# Substitutions in a minibinder against a DUF3805 protein

The target is a DUF3805 domain-containing protein from Bacteroidota.

Target sequence: MNYKKFKSNQGWLSFEYPSSMIQIEEDEGTYLFYTEDTGSFRITPLLLEGKGNFDTDQFLRNRQREYGGEIKLNSAQNEYLYYKSLDEDDDLIIYNWIFAKNDKIIYCSYTIDVDTEEQEKIIIEKREVLTIIENLNFV

Starting binder sequence: MSDDYVLIIFMDPRPKGAREKLTFSVFDVSPDKGFEKVHEATKKSEDKNLSPEEKKKFRKELLEKMIEKLEEAGLDEVVEEVKKLI

Structure prediction before any mutation:
Amino acid sequence: MNYKKFKSNQGWLSFEYPSSMIQIEEDEGTYLFYTEDTGSFRITPLLLEGKGNFDTDQFLRNRQREYGGEIKLNSAQNEYLYYKSLDEDDDLIIYNWIFAKNDKIIYCSYTIDVDTEEQEKIIIEKREVLTIIENLNFV
Amino acid sequence: MSDDYVLIIFMDPRPKGAREKLTFSVFDVSPDKGFEKVHEATKKSEDKNLSPEEKKKFRKELLEKMIEKLEEAGLDEVVEEVKKLI
Repeated sequence: MNYKKFKSNQGWLSFEYPSSMIQIEEDEGTYLFYTEDTGSFRITPLLLEGKGNFDTDQFLRNRQREYGGEIKLNSAQNEYLYYKSLDEDDDLIIYNWIFAKNDKIIYCSYTIDVDTEEQEKIIIEKREVLTIIENLNFV
Repeated sequence: MSDDYVLIIFMDPRPKGAREKLTFSVFDVSPDKGFEKVHEATKKSEDKNLSPEEKKKFRKELLEKMIEKLEEAGLDEVVEEVKKLI
């Protein structure tokens, strides 16, 4: 099992991901990780600008009120909102994780076609994504 | 710049090669507003696999949509910040 290291351009977000995934930098500071014929993992690290006293706990609770889901802690003790959503126009399942702490917000998602959720390769890839989420640490 | 507002452009989740989808949100982060979302605009492209030039136009259209909302709300200082993003 081989892994590659990722580090965001801003330098405060890093993690390891399976070497089989292709990594592409997209617009608006989003990083895409995927393999052919499976799902798409996206992560968008945002650094909030200003006086630095942002109520990011309230940000998460407001997003929970808006989208539903559950606020959880990962293994690195970082709070995130998890929720599952559907894009009915494109028949997609989207698993969402939103981290918010201090002056940082991280949007994470794993997107698959609705009919693929039970495929072995999707189950395996989703497990790798969950490992990234569970170990996600940032300063 | 207004210390009370945070502006986020977010690329909505989608599969690789899908239509572009962007959301622009304005949050009020003043102490008494609790990080409330006060304005939002979302746009999804008509076509897949936009060229770099088409992506620029798509993004600009979203920003112009947000400017219109902010002008109607009388948030001129935030309008000026959005214009800098164009």

All structures and binding outcomes here are computational predictions, and none has been measured.

## The helix and the loop after the first strand

The first design carries K55R, in the binder's helix. My guess from the modelling is that it weakens binding. Lysine forms a salt bridge with target D27, and arginine keeps it, while binder I8 gains contact with target Y107. These contacts do not explain the loss. The starting binder remains the parent sequence, the best so far and the basis for the next design.

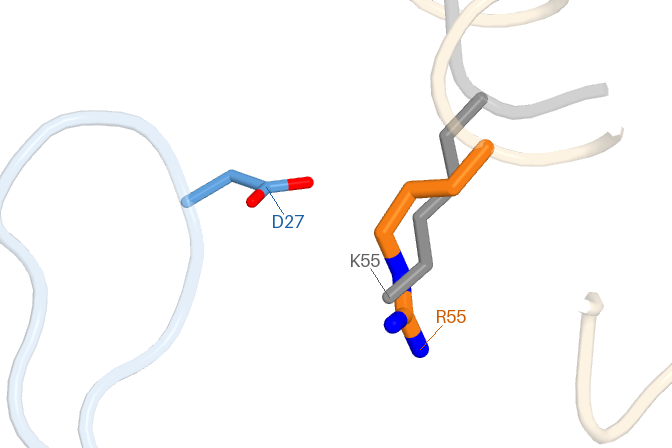
K55R beside target D27, with the old side chain in gray, the new one in orange and the target residue in blue. Dashes in these pictures mark polar contacts in a single prediction; only those that persist from model to model count as bonds in the text.

Under R14T, in the loop after the binder's first strand, the predicted affinity hardly moves. Either residue hydrogen bonds to target R42 through the backbone, which may be why a much shorter side chain is tolerated. The parent sequence stays.

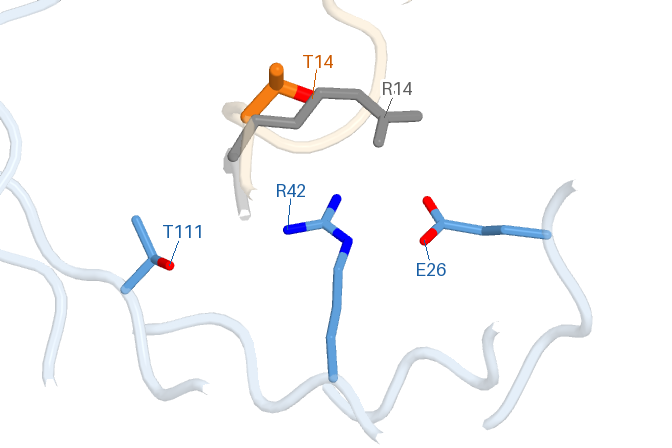
R14T with target E26, R42 and T111.

The binder bearing K16W, in the same loop, is predicted to stick about as well as the parent sequence. Like lysine, tryptophan lies against target L32 and Y34 and has a backbone hydrogen bond to target S40. It adds a hydrogen bond to Y34, while binder K55 loses its salt bridge to target D27. The changes may offset each other, and the substitution is dropped.

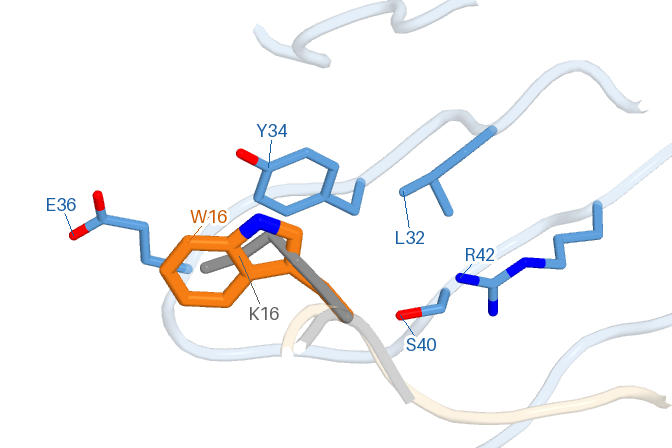
K16W among target L32, Y34, E36, S40 and R42.

My guess from the predictions is that K16R strengthens binding. Arginine keeps the packing against target L32 and Y34, and trades the backbone bond to target S40 for a hydrogen bond to Y34 and a salt bridge with target E36. Tryptophan also bonds to Y34, so the advantage probably lies in combining positive charge with a broad hydrogen-bonding group. K16R enters the parent sequence.

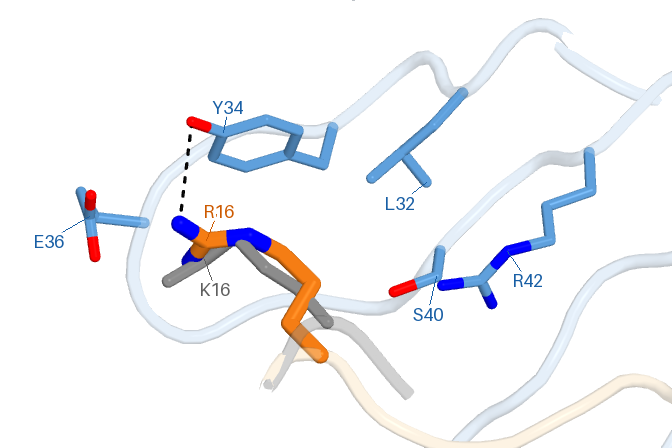
K16R among target L32, Y34, E36, S40 and R42.

Under R14M/E72K, the computed affinity moves upward. In the parent sequence, binder R14 pairs with target E26 but also presses against the positively charged target R42. Methionine retains only the backbone hydrogen bond to R42. Elsewhere, binder M11 gains target E28, and binder R16 loses its salt bridge.

Relief of charge repulsion may help, although threonine brought no gain in the earlier background. Binder helix position 72 has no lasting target contact with either residue, but this design cannot separate the two substitutions. Both are carried forward.

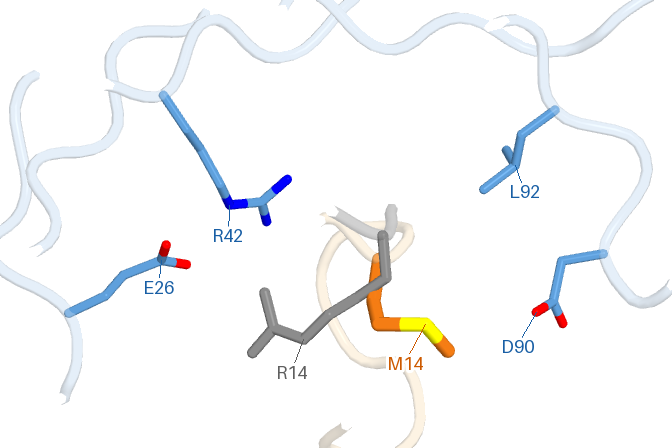
R14M with target E26, R42, D90 and L92.

## The strands and their neighbouring loops

The binder bearing L22N/F35R is predicted to stick far worse than the parent sequence. Binder L22, in the second strand, only grazes target E28, whereas F35, in the third, rests against target L48, F54 and F59. The variant cannot be placed reliably on the target, so its contacts are unknown. A charge in that hydrophobic patch is a plausible cause, but L22N may contribute. Neither is kept.

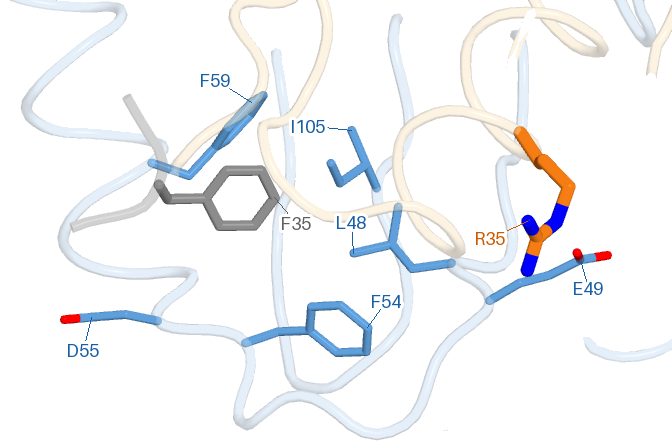
F35R near target L48, F54, F59 and I105, with the variant superimposed on the earlier design's pose.

I expect M11I, in the binder's first strand, to weaken binding. Methionine stretches across target E26, D27, E28 and T30, while isoleucine reaches only D27 and E28. The shorter, branched side chain seems less able to follow this surface, and M11 stays.

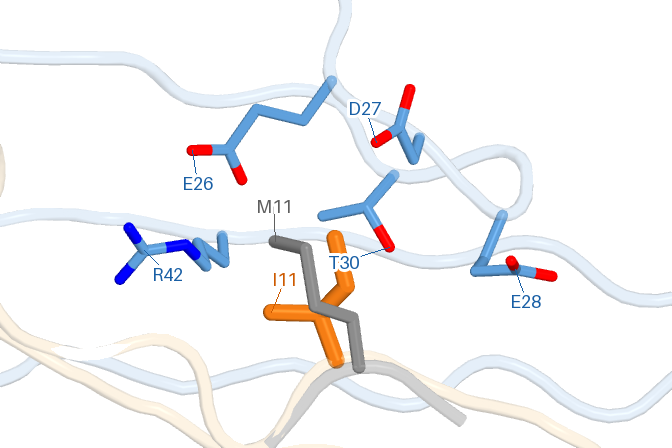
M11I with target E26, D27, E28 and T30.

Under M11P, the predicted affinity falls steeply. Proline holds none of methionine's contacts, and the salt bridge from binder K55 to target D27 also disappears. New contacts elsewhere, including binder R19 with target D90, apparently cannot compensate. Proline has little reach and lacks a backbone amide hydrogen, so it may also distort the strand. The design is set aside.

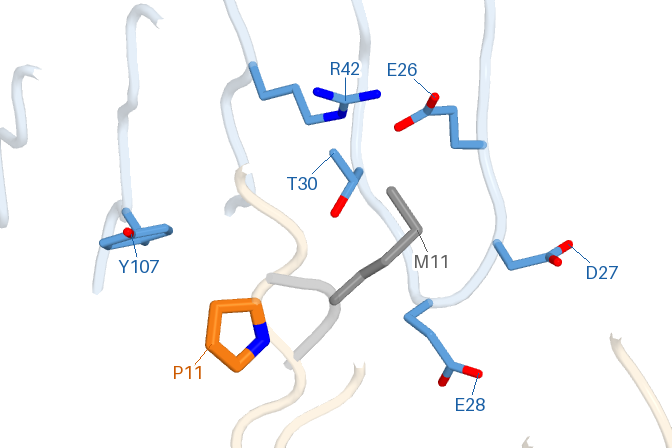
M11P with target E26, D27, E28, T30, R42 and Y107.

The binder bearing A18G is predicted to stick better than the parent sequence. Neither residue at this loop position stays in touch with the target. However, nearby binder R16 gains a hydrogen bond to the backbone of target T38, and binder D3 settles against target K51. Glycine allows backbone angles that alanine disfavors, so I infer an indirect benefit through the shape of the loop. A18G joins the parent sequence.

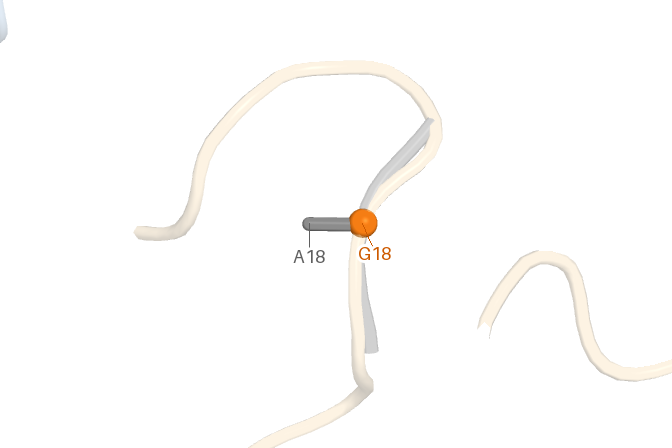
A18G, with no target residue close enough to be drawn.

My guess from the modelling is that E36D, in the binder's third strand, leaves binding about unchanged. Glutamate forms a salt bridge with target R65, while the shorter aspartate merely brushes target N62. Salt bridges appear from binder R19 to target D90 and from binder K44 to target D87, so the lost pairing may be either offset or unimportant. The parent sequence keeps E36.

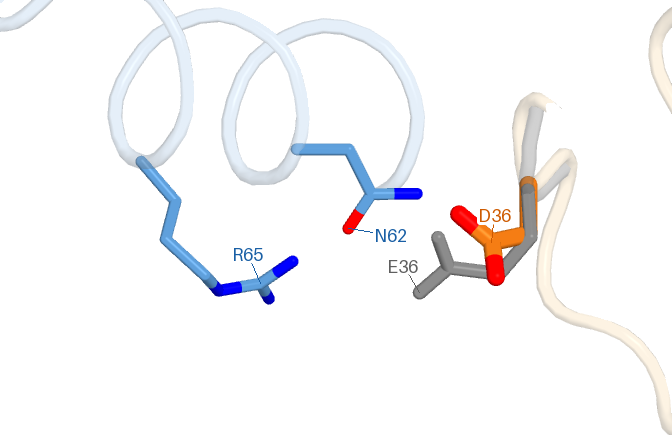
E36D beside target N62 and R65.

Under P13I/L22K, the computed affinity moves downward. In the binder's loop, proline touches target I94, and isoleucine extends that contact to target S109 and T111. In the second strand, lysine replaces a glancing contact with salt bridges to target D27 and E28.

These local gains come with losses: binder M11 leaves target E28, binder P15 leaves target D90, and binder R16 loses its bond to the backbone of target T35. The pair may disturb how the strand and loop sit, though neither substitution can be blamed alone. Both are dropped.

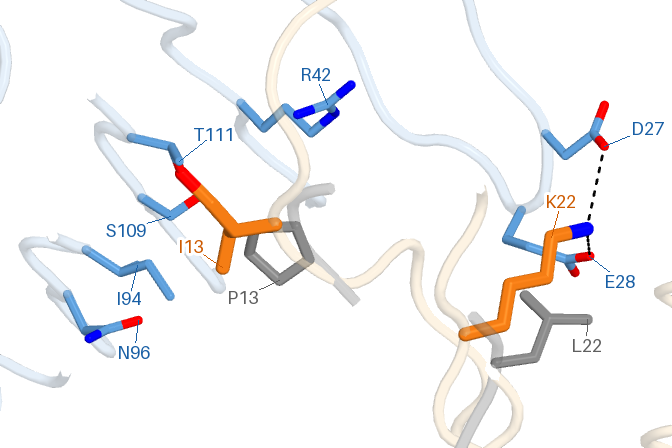
P13I/L22K with target D27, E28, I94, S109 and T111.

The binder bearing P13L is predicted to hold the target far less well than the parent sequence. Leucine gives up proline's contact with target I94, instead meeting target E26 and making a backbone hydrogen bond to target R42. Binder M11 loses E26, and binder R16 loses target L32. Together with the previous design, this suggests that proline's rigid ring sets the loop's path, something a larger hydrophobic residue cannot replace. P13 is retained.

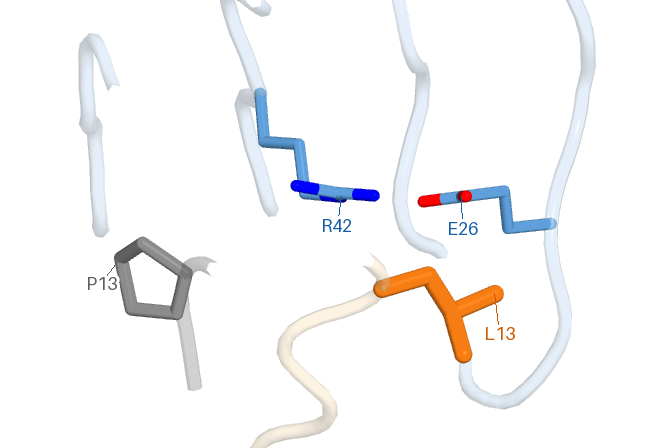
P13L near target E26 and R42, with the old binder superimposed on the new pose.

I expect E36Q to leave binding essentially unchanged. Glutamine matches the length of the binder's glutamate without its charge, so the salt bridge to target R65 gives way to a faint contact with target N62. No compensating contacts appear this time, which suggests that the bridge contributes little. The parent sequence stays.

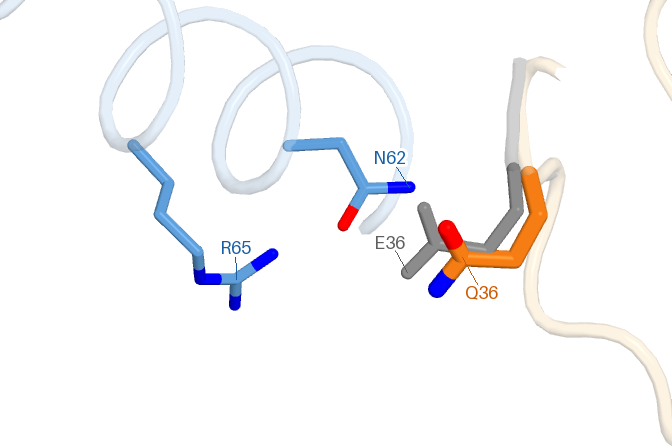
E36Q beside target N62 and R65.

## The target's hydrophobic patch and acidic stretch

Under F35L, the predicted affinity holds roughly level. Leucine preserves the binder's packing against target L48, F54 and F59 and adds target T56. The backbone hydrogen bond to target N62 is replaced by one to the backbone of target N53. This position appears to accept an aliphatic side chain as readily as an aromatic ring, but with no clear gain, F35 remains.

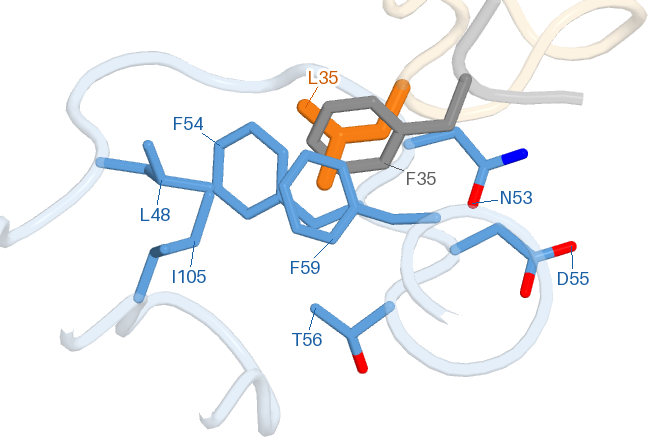
F35L among target L48, N53, F54, T56 and F59.

The binder bearing E20D is expected to stick about as well as the parent sequence. Either acidic residue in this binder loop lies close to the negatively charged target D27. Shortening the side chain presumably leaves any repulsion in place, and the effect of removing the charge is untested. The substitution is not adopted.

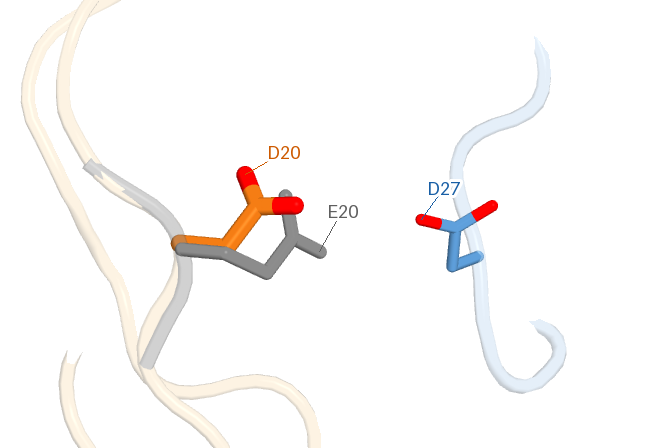
E20D beside target D27.

My guess from the predictions is that I9Y, in the binder's first strand, greatly weakens binding. Tyrosine touches target E28 just as isoleucine does, but binder M11 loses target D27 and E28, and binder D3 loses target K51. Some packing is gained elsewhere, such as binder I8 against target Y107. The bulky ring may shift the strand and spoil methionine's fit. I9 stays.

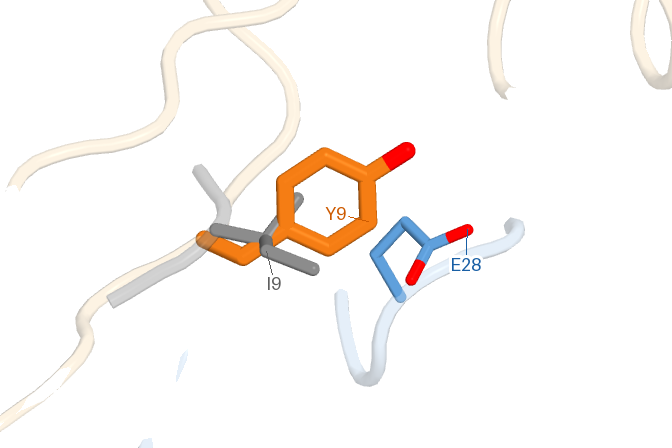
I9Y beside target E28.

Under F27L, in the binder's second strand, the computed affinity drops sharply. Phenylalanine rests against target F59, whereas leucine finds no stable partner, and binder V6 also loses target F54. Although the same exchange is tolerated at binder position 35, here the ring's reach or flat face seems necessary. The parent sequence keeps F27.

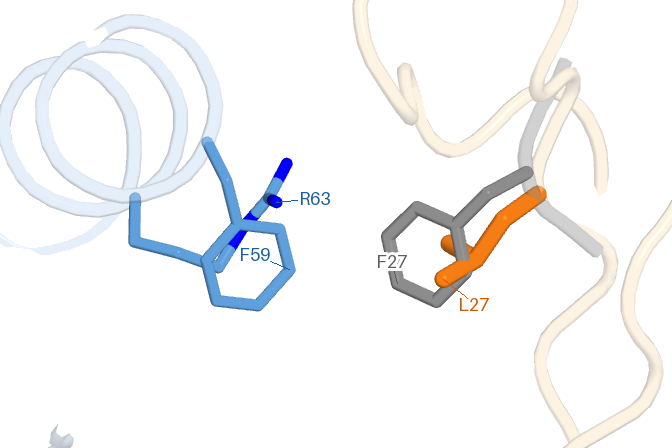
F27L with target F59 and R63.

The binder bearing V29K, in the loop after the second strand, is predicted to stick about as well as the parent sequence. Lysine keeps valine's contact with target F54, probably through the hydrocarbon part of its side chain, and adds a hydrogen bond to the backbone of target K51. Binder P15 meanwhile loses target D90. The substitution is not carried forward.

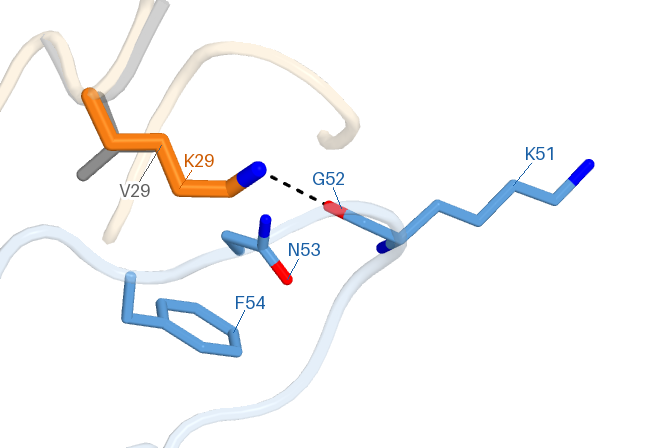
V29K with target K51, G52, N53 and F54.

## The whole interface

The best design overall carries R14M/K16R/A18G/E72K. It is predicted to bind far better than the starting binder, and its interface is modelled with confidence.

Final binder sequence: MSDDYVLIIFMDPMPRGGREKLTFSVFDVSPDKGFEKVHEATKKSEDKNLSPEEKKKFRKELLEKMIEKLEKAGLDEVVEEVKKLI

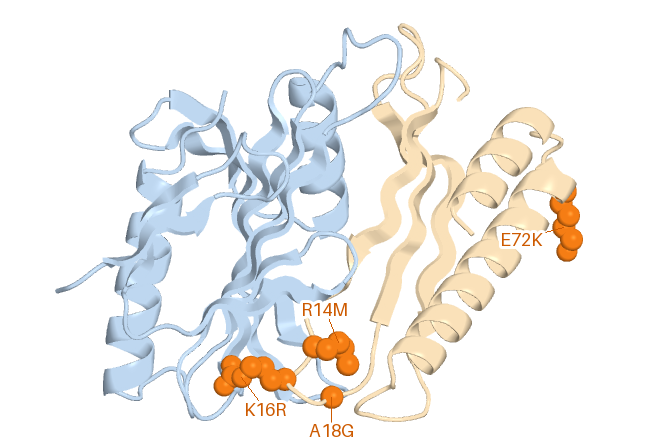
The final complex, with the target in pale blue, the binder in pale orange and the side chains that differ from the start as orange spheres.

Against this target, the predictions favor hydrophobic cover over target L48, F54 and F59. That means phenylalanine at binder position 27 and phenylalanine or leucine at 35. Along target E26 to T30, they favor isoleucine at binder position 9 and a long, flexible methionine at 11, with lysine preferred to arginine at 55.

In the loop after the binder's first strand, they favor proline at 13, glycine at 18 and arginine at 16, which lies against target L32 and Y34 and hydrogen bonds to the adjoining target loop. Methionine at binder position 14, beside target R42, is supported only together with lysine at 72. Binder positions 20, 29 and 36 tolerate the substitutions tried.

The predictions argue against isoleucine or proline at binder position 11, tyrosine at 9, replacing proline at 13, shortening the side chain at 27 and, less certainly, a charge at 35. An added salt bridge or hydrogen bond does not reliably improve predicted binding, and preserving the existing packing and loop shape appears to matter more.